# Fitting an antibody to the glucose EIIA domain

A histidine on a beta strand, partnered by another in a nearby loop, marks a polar spot amid the hydrophobic side chains of this site. The target is the EIIA type-1 domain of the glucose-specific PTS component EIICBA from Bacillus subtilis, and the binder is an antibody Fv.

Target sequence: DQVFSGKMMGDGFAILPSEGIVVSPVRGKILNVFPTKHAIGLQSDGGREILIHFGIDTVSLKGEGFTSFVSEGDRVEPGQKLLEVDLDAVKPNVPSLMTPIVFTN

Starting antibody: VH: EVQLVQSGAEVKKPGSSVKVSCKASGGSFSSYTISWVRQAPGQGLEWMGVIYPSSGSTNYAQKFQGRVTITADESTSTAYMELSSLRSEDTAVYYCARTAPFKFFFALAYWGQGTLVTVSS VL: NFMLTQPHSVSESPGKTVTISCTRSSGDILEGLVQWYQQRPGSAPTTVIYEDKKRPSGVPDRFSGSIDSSSNSASLTISGLKTEDEADYYCQSADFIKRVLVFGGGTKLTVL

Structure prediction before any mutation:
């Protein structure tokens, strides 16, 4: 999907996904899958901590439209599927699908 | 073992600045975030800002924007917080705190011992 | 930004259970993941709960955290209360996008 400038995110960048598939950008470990599955935290093998937060205000959906394929503690490879998001269910109910990817350390 | 050791207590006059240091040991300095949190006598905890030592990126609470500067020196594993234009209301204990593995910047796992800054005329 | 509101004080007898609430003023409590810190007089805070309900190594299981999304709040529950639990307790949450931390006002727990 399209990658937008990091100007929007300080320590990170944002994407506007055209598909509802979120993949790992790194080899590493899943730190946290938020209860509503709209956000996932990862740690790369190099120690970078990454938060992927799908969309804006998507927590309000209480998990509707989100499926996780990983759990806390799982090892992941670059490109491995993490989340599947039903865009038809999600897009009309939130302000934006813009997805910040934030480096937290 | 992870330790955060802060510089000693300071007495300052109104209108001056203070710079408090926070030396980290145990683990890689650039792998963590450092926050500064203050606590006025008898009051609660107040977050001031954060630094990501690997990039030097900072973010400050709106209340302190323009008066606080947080920096880090990877070669000495030391973070600094400088607060300018001091007022008596800035009298407080200033803590540095950092994240731990498997925690994002929001979970402050290790805390320094605190530095009392007293602002009086 | 949002605020986190805690009761100013709570008290309870040894062996009993106390619950300290933490209510978020705007936005969803589920967005921020909630931490709880214990601070004894003269000491730096220590973490007793992180990520809503997880306990760090060394924290007894009588400390538990929970979230009630209908009231937009988090709670710290301490069962089997001991006199050593007498301390100030702070909840804390974050806006991960803006990278801002917010502390609650703190609750003084007295063990009678």
């Amino acid at each position: 999907d399209q990658v937008f400038s990091g100007k929007m995110m300080g320590d990170g960048f944002a994407i506007l996904p055209s598909e509802g598939i979120v993949v790992s950008p790194v080899r590493g470990k899943i730190l946290n899958v938020f209860p509503t599955k709209h956000a996932i935290g990862l740690q790369s093998d190099g120690g970078r901590e990454i938060l992927i937060h799908f969309g804006i205000d998507t927590v309000s959906l209480k998990g509707e439209g989100f499926t996780s394929f990983v759990s806390e503690g799982d090892r992941v490879e670059p490109g491995q599927k993490l989340l599947e998001v039903d865009l038809d269910a999600v897009k009309p109910n939130v302000p934006s699908l813009m997805t910040p990817i934030v480096f937290t350390n | 073992e992870v330790q955060l050791v802060q510089s000693g207590a300071e007495v300052k006059k109104p209108g001056s600045s203070v710079k408090v240091s926070c030396k980290a040991s145990g683990g890689s300095f650039s792998s963590y975030t450092i926050s500064w949190v203050r606590q006025a006598p008898g009051q609660g905890l107040e977050w001031m800002g954060v630094i990501y030592p690997s990039s030097g990126s900072t973010n400050y609470a709106q209340k302190f924007q323009g008066r606080v500067t947080i920096t880090a020196d990877e070669s000495t594993s030391t973070a600094y917080m400088e607060l300018s234009s001091l007022r008596s209301e800035d009298t407080a204990v200033y803590y540095c705190a950092r994240t731990a593995p498997f925690k994002f910047f929001f979970a402050l796992a290790y805390w320094g011992q605190g530095t009392l800054v007293t602002v009086s005329s | 930004n949002f605020m986190l509101t805690q009761p100013h004080s709570v008290s309870e007898s040894p062996g009993k259970t106390v619950t300290i609430s933490c209510t978020r003023s705007s936005g969803d409590i589920l967005e921020g993941l909630v931490q709880w810190y214990q601070q004894r007089p003269g000491s730096a805070p220590t973490t007793v709960i992180y990520e809503d309900k997880k306990r760090p190594s060394g924290v007894p299981d009588r400390f538990s955290g929970s979230i009630d999304s209908s009231s937009n709040s988090a709670s710290l529950t301490i069962s089997g209360l001991k006199t050593e639990d007498e301390a100030d307790y702070y909840c804390q949450s974050a806006d991960f996008i803006k990278r801002v931390l917010v502390f609650g006002g703190g609750t003084k727990l007295t063990v009678l």

All structures and outcomes here are computed, and none has been checked by experiment. Antibody residues carry H: or L: for the heavy or light chain, target residues have no prefix, and numbering is sequential along each chain. Each design is made from, and compared with, the best so far, called the template.

## 1. L:L33F/L:I97F

What do phenylalanines in CDR-L1 and CDR-L3 bring? They are expected to help, and this design becomes the template. Where L:Leu33 meets only Phe34, L:Phe33 also reaches Asn32 and Pro35. L:Phe97 keeps the isoleucine's contact with Pro100 and adds His53 and Val102. The broader rings probably cover this surface more fully, though their contributions cannot be separated.

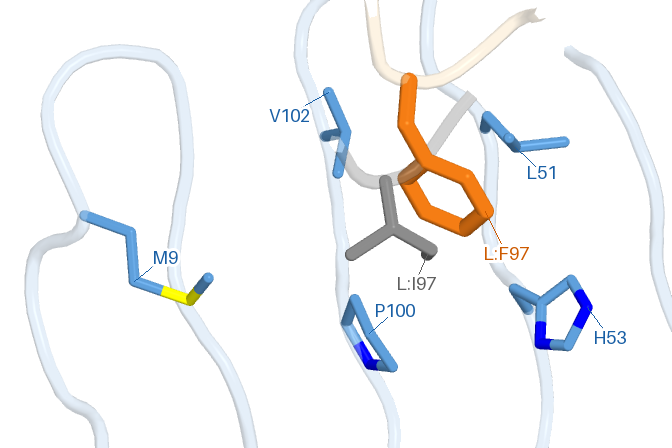
L:I97F beside Leu51, His53, Pro100 and Val102, with the old side chain gray, the new one orange and target residues blue. Dashes in these pictures mark polar contacts in a single prediction; the text counts only contacts that most of the models share.

## 2. L:F96Y/L:L101I

Can two conservative mutations in CDR-L3 matter? The calculation favors them, and both join the template. L:Tyr96 rests on Phe34 and Leu51 just as the phenylalanine does, and neither side chain at L:101 holds a lasting contact with the target. The contacts leave this gain unexplained.

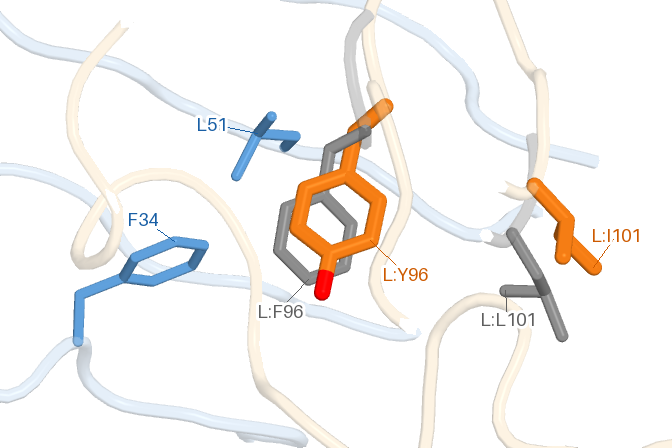
L:F96Y/L:L101I, shown with Phe34 and Leu51.

## 3. H:F105S/L:F33Y

What if CDR-H3 loses a ring while CDR-L1 gains a hydroxyl? The design is predicted to bind far worse. Both template phenylalanines lie against Asn32, but H:Ser105 only grazes it, and L:Tyr33 keeps just Phe34 and Pro35. The hydrogen bond from L:Glu51 to Asn32 also goes. Loosening the hold on Asn32 may outweigh new heavy-chain contacts with Leu31 and Glu49.

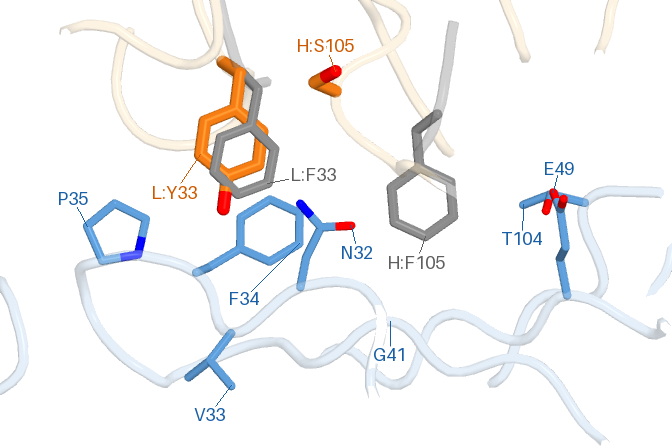
H:F105S/L:F33Y near Asn32, Phe34 and Pro35.

## 4. L:L30N/L:R99L

How does the antibody fare with a polar residue at L:30 in CDR-L1 and a hydrophobic one at L:99 in CDR-L3? The pair is strongly disfavored by the calculation. It removes the leucine that covers Val59 and the arginine that forms a salt bridge with Asp11. No reliable arrangement of the complex emerges, so either loss could be responsible.

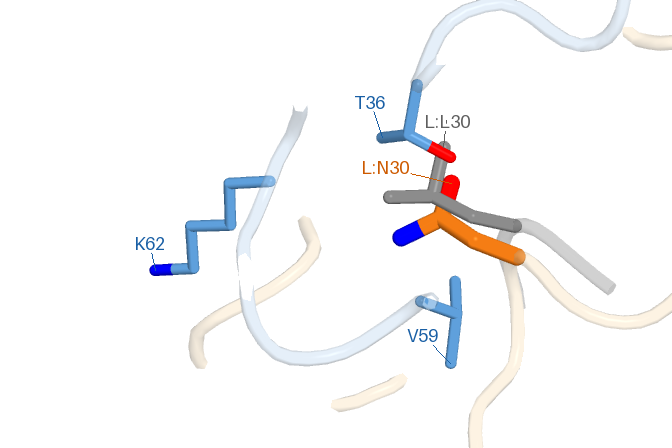
L:L30N, shown with Thr36, Val59 and Lys62.

## 5. L:R99G/L:I101L

What about glycine at L:99, with L:101 returned to leucine? This is expected to hurt. Glycine cannot replace the salt bridge to Asp11 and merely brushes Met9, while L:101 still has no stable partner. The antibody shifts, and L:Leu30 leaves Val59. Lost charge pairing or a more flexible loop could account for the result, but the reversion may contribute.

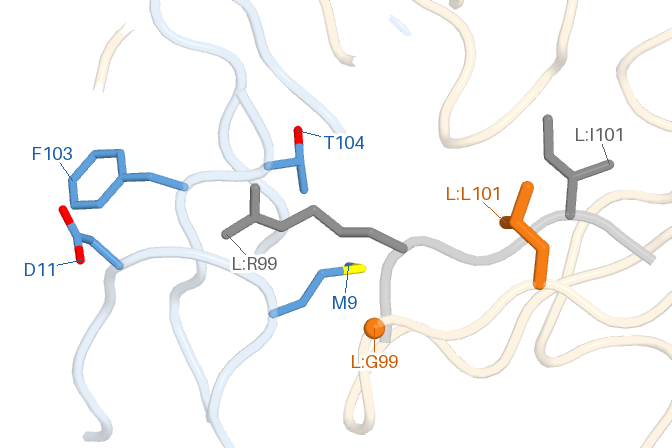
L:R99G/L:I101L with Met9, Asp11, Phe103 and Thr104.

## 6. L:D52F/L:R99Q

What happens with glutamine at L:99 and a new ring in CDR-L2? The combination is computed to be slightly unfavorable. L:Phe52 settles against Pro35, which the aspartate hardly reaches. L:Gln99 gives up the Asp11 salt bridge but hydrogen-bonds to Lys7 through its own backbone, and also to the backbone of Thr104. These new contacts may partly repay the loss.

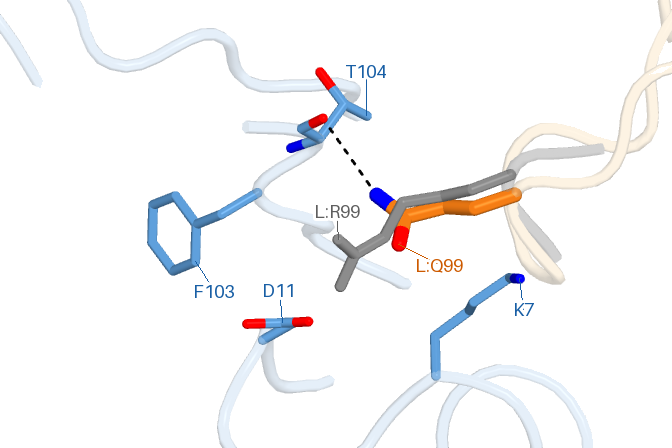
L:R99Q among Lys7, Asp11, Phe103 and Thr104.

## 7. L:E31T/L:E51Q

What follows from neutralizing a glutamate in each of CDR-L1 and CDR-L2? Predicted binding is far worse. In the template, L:Glu31 hydrogen-bonds to His38 and His53, while L:Glu51 bonds to Asn32 but sits near the like charge of Glu72. The new design cannot be placed with confidence. Threonine is probably too short to span the histidines, and any relief from repulsion seems insufficient.

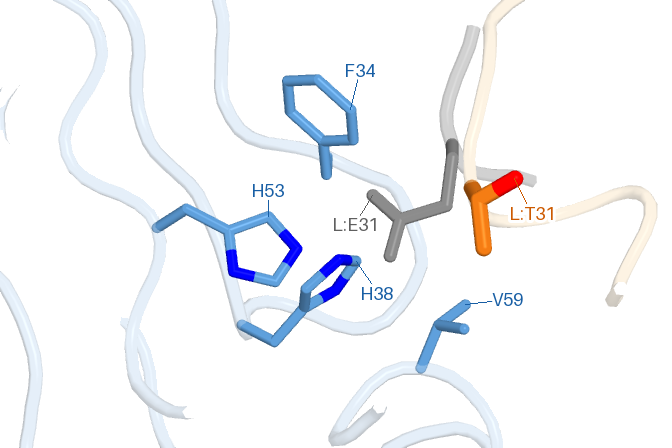
L:E31T with Phe34, His38, His53 and Val59.

## 8. L:D28S/L:Y96F

How does a serine in CDR-L1 combine with removing the L:96 hydroxyl? The calculation disfavors it. L:Asp28 lies against Val59 and pairs with Lys62, whereas serine retains only a faint touch on Val59. L:Phe96 still meets Phe34 and Leu51, but H:Tyr52 moves from Thr104 to Glu49. The cost could come from either mutation.

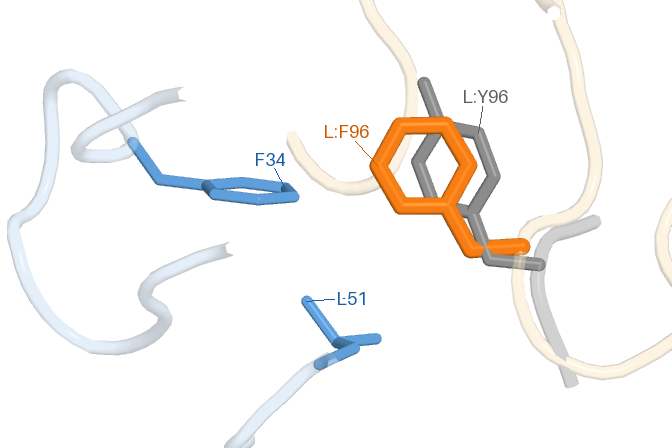
L:Y96F beside Phe34 and Leu51.

## 9. L:F33L/L:D52N

What if L:33 reverts to leucine and L:52 loses its charge? The design is predicted to bind worse. Leucine keeps Asn32 and Phe34 but lets go of Pro35, while L:52 only skims Pro35 before and after. Reduced coverage by L:33 is the likelier cause, although L:Phe97 also slips off Leu51.

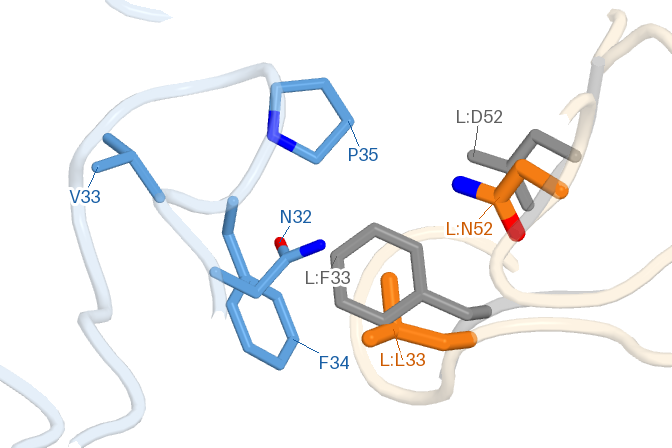
L:F33L/L:D52N along Asn32, Val33, Phe34 and Pro35.

## 10. H:F102Q/H:K103R

How do glutamine and arginine fare side by side in CDR-H3? They are slightly favored by the calculation, and both enter the template. H:Phe102 leans on Gln43 and H:Lys103 forms a salt bridge with Glu72, yet neither replacement makes a persistent contact. The small gain has no evident explanation at the interface.

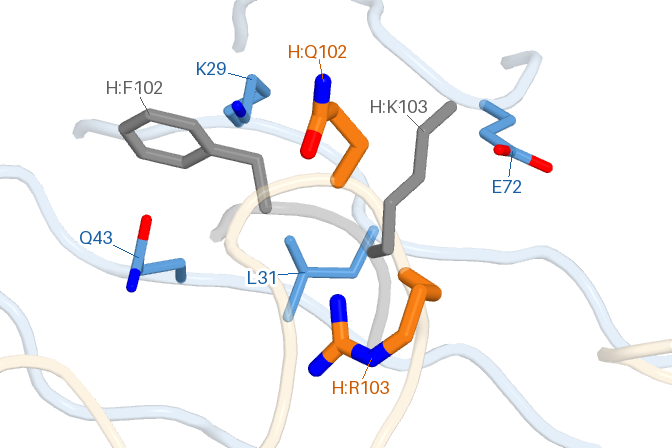
H:F102Q/H:K103R with Lys29, Leu31, Gln43 and Glu72.

## 11. L:D28N/L:R99K

Does it matter if L:28 becomes an amide and L:99 a lysine? Predicted binding is about the same, and the template stays. L:Lys99 preserves the arginine's salt bridge to Asp11 and its hydrogen bond to the Phe103 backbone. L:Asn28 keeps Val59 but loses the Lys62 salt bridge. That bridge may be dispensable, or a new one between H:Arg103 and Glu49 may compensate.

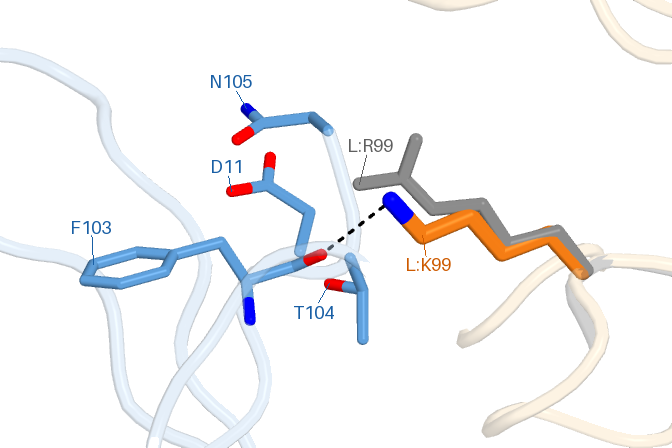
L:R99K near Asp11, Phe103, Thr104 and Asn105.

## 12. H:F105H/L:F33V

What comes of histidine at H:105 and valine at L:33? Together they are expected to hurt greatly. In the template, H:Phe105 only grazes Gly41 and Leu51, whereas L:Phe33 spreads across Asn32, Phe34 and Pro35. A short, branched valine probably cannot cover that stretch, but the modelled complex is too uncertain to show this or to clear the histidine.

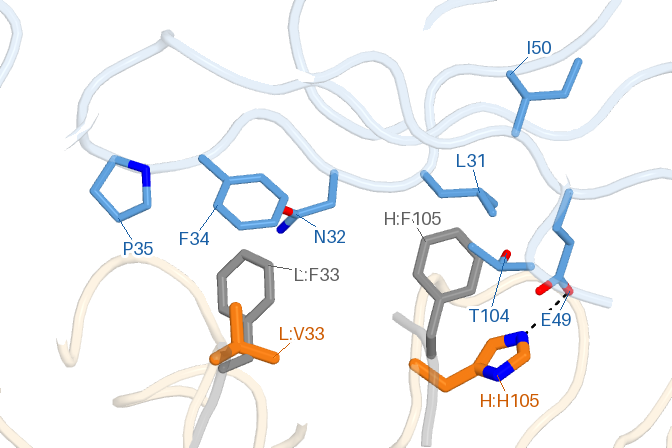
H:F105H/L:F33V with Asn32, Phe34, Pro35 and Glu49.

## 13. L:Y96F/L:F97I

What if these two CDR-L3 neighbors return to their starting identities? The double reversion is computed to be unfavorable. L:96 keeps Phe34 and Leu51. L:Ile97 holds His53 and Pro100 and picks up Met9, but lacks the ring's contacts with Leu51 and Val102. Phenylalanine seems to fit these strands better, though the missing hydroxyl may count too.

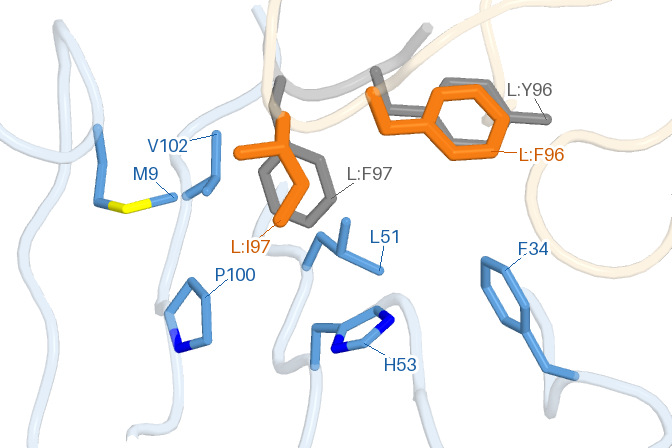
L:Y96F/L:F97I with Phe34, Leu51, His53, Pro100 and Val102.

## 14. H:F105S/L:L30G

How does the interface respond to smaller residues in CDR-H3 and CDR-L1? This design is predicted to bind worse. H:105 trades marginal contacts with Gly41 and Leu51 for one with Asn32. Glycine at L:30 replaces packing against Val59 with glancing touches on Phe34, His38 and Val59, and L:Asp28 parts from Lys62. Lost hydrophobic bulk at either position is a plausible cause.

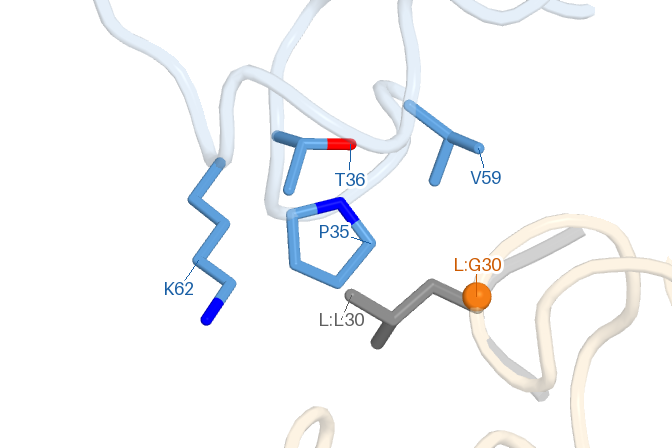
L:L30G near Pro35, Thr36, Val59 and Lys62.

## 15. H:Y52H/L:L30I

What about histidine in CDR-H2, with leucine's isomer at L:30? The pair is disfavored by the calculation. H:His52 keeps the tyrosine's contact with Asn105 but loses Thr104. L:Ile30 retains Val59 and adds Pro35, while L:Phe33 loses Pro35, L:Asp28 its salt bridge and L:Arg99 its bond to Phe103. Branching close to the backbone may unsettle CDR-L1.

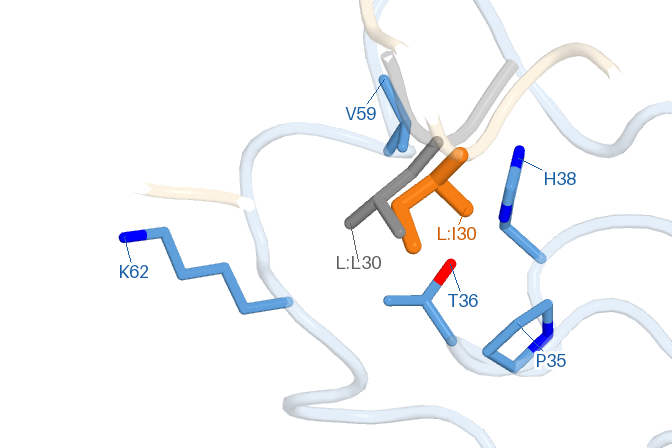
L:L30I with Pro35, His38, Val59 and Lys62.

## 16. L:E31F/L:R99Q

What does a ring at L:31 do alongside glutamine at L:99? The result is computed to be highly unfavorable. Phenylalanine cannot reproduce the glutamate's hydrogen bonds to His38 and His53, glutamine has no charge to offer Asp11, and no trustworthy placement is found. Since design 6 carries L:R99Q at little overall cost, suspicion falls mainly on L:E31F.

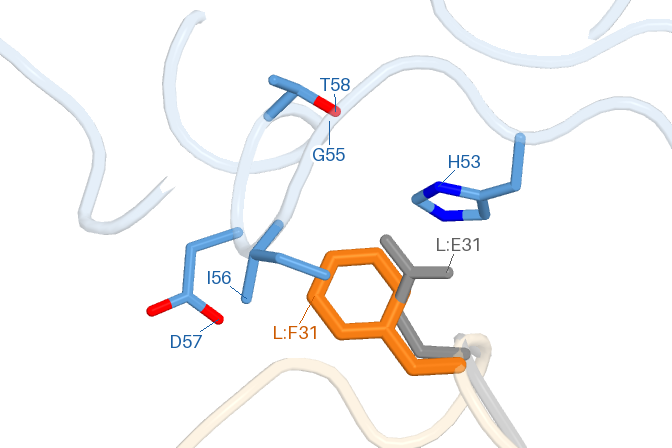
L:E31F near His53, Gly55, Ile56, Asp57 and Thr58, with the old binder laid onto the new pose.

## 17. H:Y52H/L:K54H

How does histidine at H:52 fare when paired with another in CDR-L2? The calculation finds little difference, and the template is kept. H:His52 again loses Thr104, and L:His54 scarcely reaches Glu72, the lysine's salt-bridge partner. New contacts, including H:Phe106 on Thr104, may compensate. The comparison points toward L:L30I as the burden in design 15, without proving it.

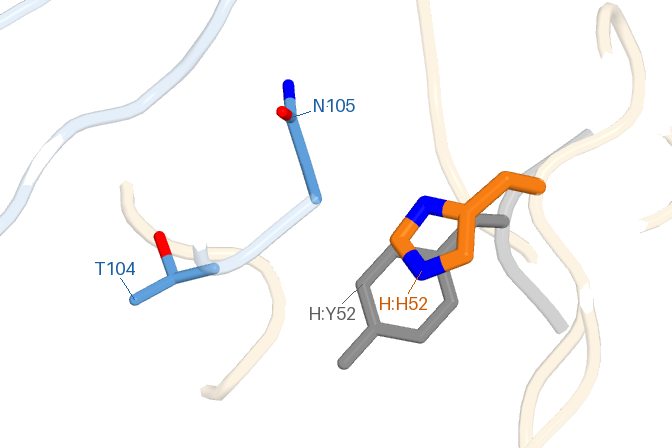
H:Y52H beside Thr104 and Asn105.

## 18. H:F104L/L:L30Y

What if CDR-H3 gives up a ring and CDR-L1 gains one? The exchange is computed to be roughly neutral and is not carried forward. H:Leu104 stays on Leu31 and swaps Gly41 for Glu49. L:Tyr30 lies on Pro35 and Thr36 instead of Val59, and Lys62 trades its salt bridge with L:Asp28 for a hydrogen bond with L:Ser69. Gains and losses appear to balance.

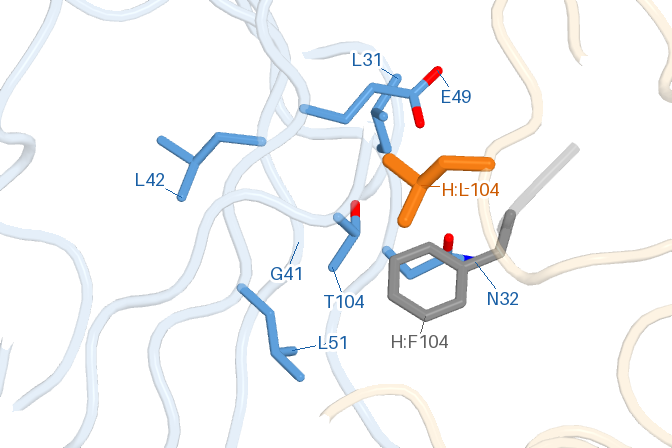
H:F104L among Leu31, Gly41, Glu49 and Leu51.

## What this target wants

The best design overall is design 10, which carries L:L33F/L:F96Y/L:I97F/L:L101I and H:F102Q/H:K103R. It is predicted to bind far better than the starting antibody, with moderate confidence in the modelled interface.

Final antibody: VH: EVQLVQSGAEVKKPGSSVKVSCKASGGSFSSYTISWVRQAPGQGLEWMGVIYPSSGSTNYAQKFQGRVTITADESTSTAYMELSSLRSEDTAVYYCARTAPQRFFFALAYWGQGTLVTVSS VL: NFMLTQPHSVSESPGKTVTISCTRSSGDILEGFVQWYQQRPGSAPTTVIYEDKKRPSGVPDRFSGSIDSSSNSASLTISGLKTEDEADYYCQSADYFKRVIVFGGGTKLTVL

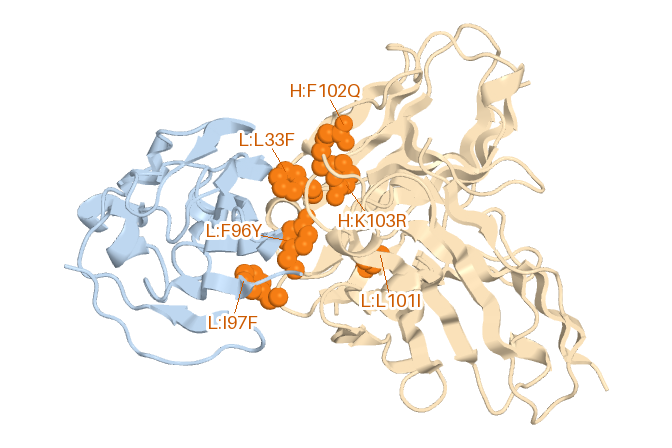
The whole final complex, with the target pale blue, the binder pale orange and side chains that differ from the start as orange spheres.

The predictions favor an interface carried mostly by the light chain, though paired mutations make each position's role an inference. Aromatic rings cover the hydrophobic surface: L:Phe33 over Asn32, Phe34 and Pro35, L:Tyr96 over Phe34 and Leu51, and L:Phe97 over Leu51, His53, Pro100 and Val102. The favored polar partners are glutamate at L:31 for the two histidines and a positive side chain, arginine or lysine, at L:99 for Asp11. At L:30, leucine suits Val59, and tyrosine appears tolerated.

There seems to be more freedom at H:52 and H:102 to H:104, and the salt bridges to Lys62 and Glu72 can each be lost without a net computed penalty. The predictions argue against designs that remove the glutamate at L:31 or the charge at L:99, shrink or hydroxylate L:Phe33, or put glycine, asparagine or isoleucine at L:30. They also favor keeping H:Phe105, since every design that replaces it fares worse despite its light contacts in the final complex.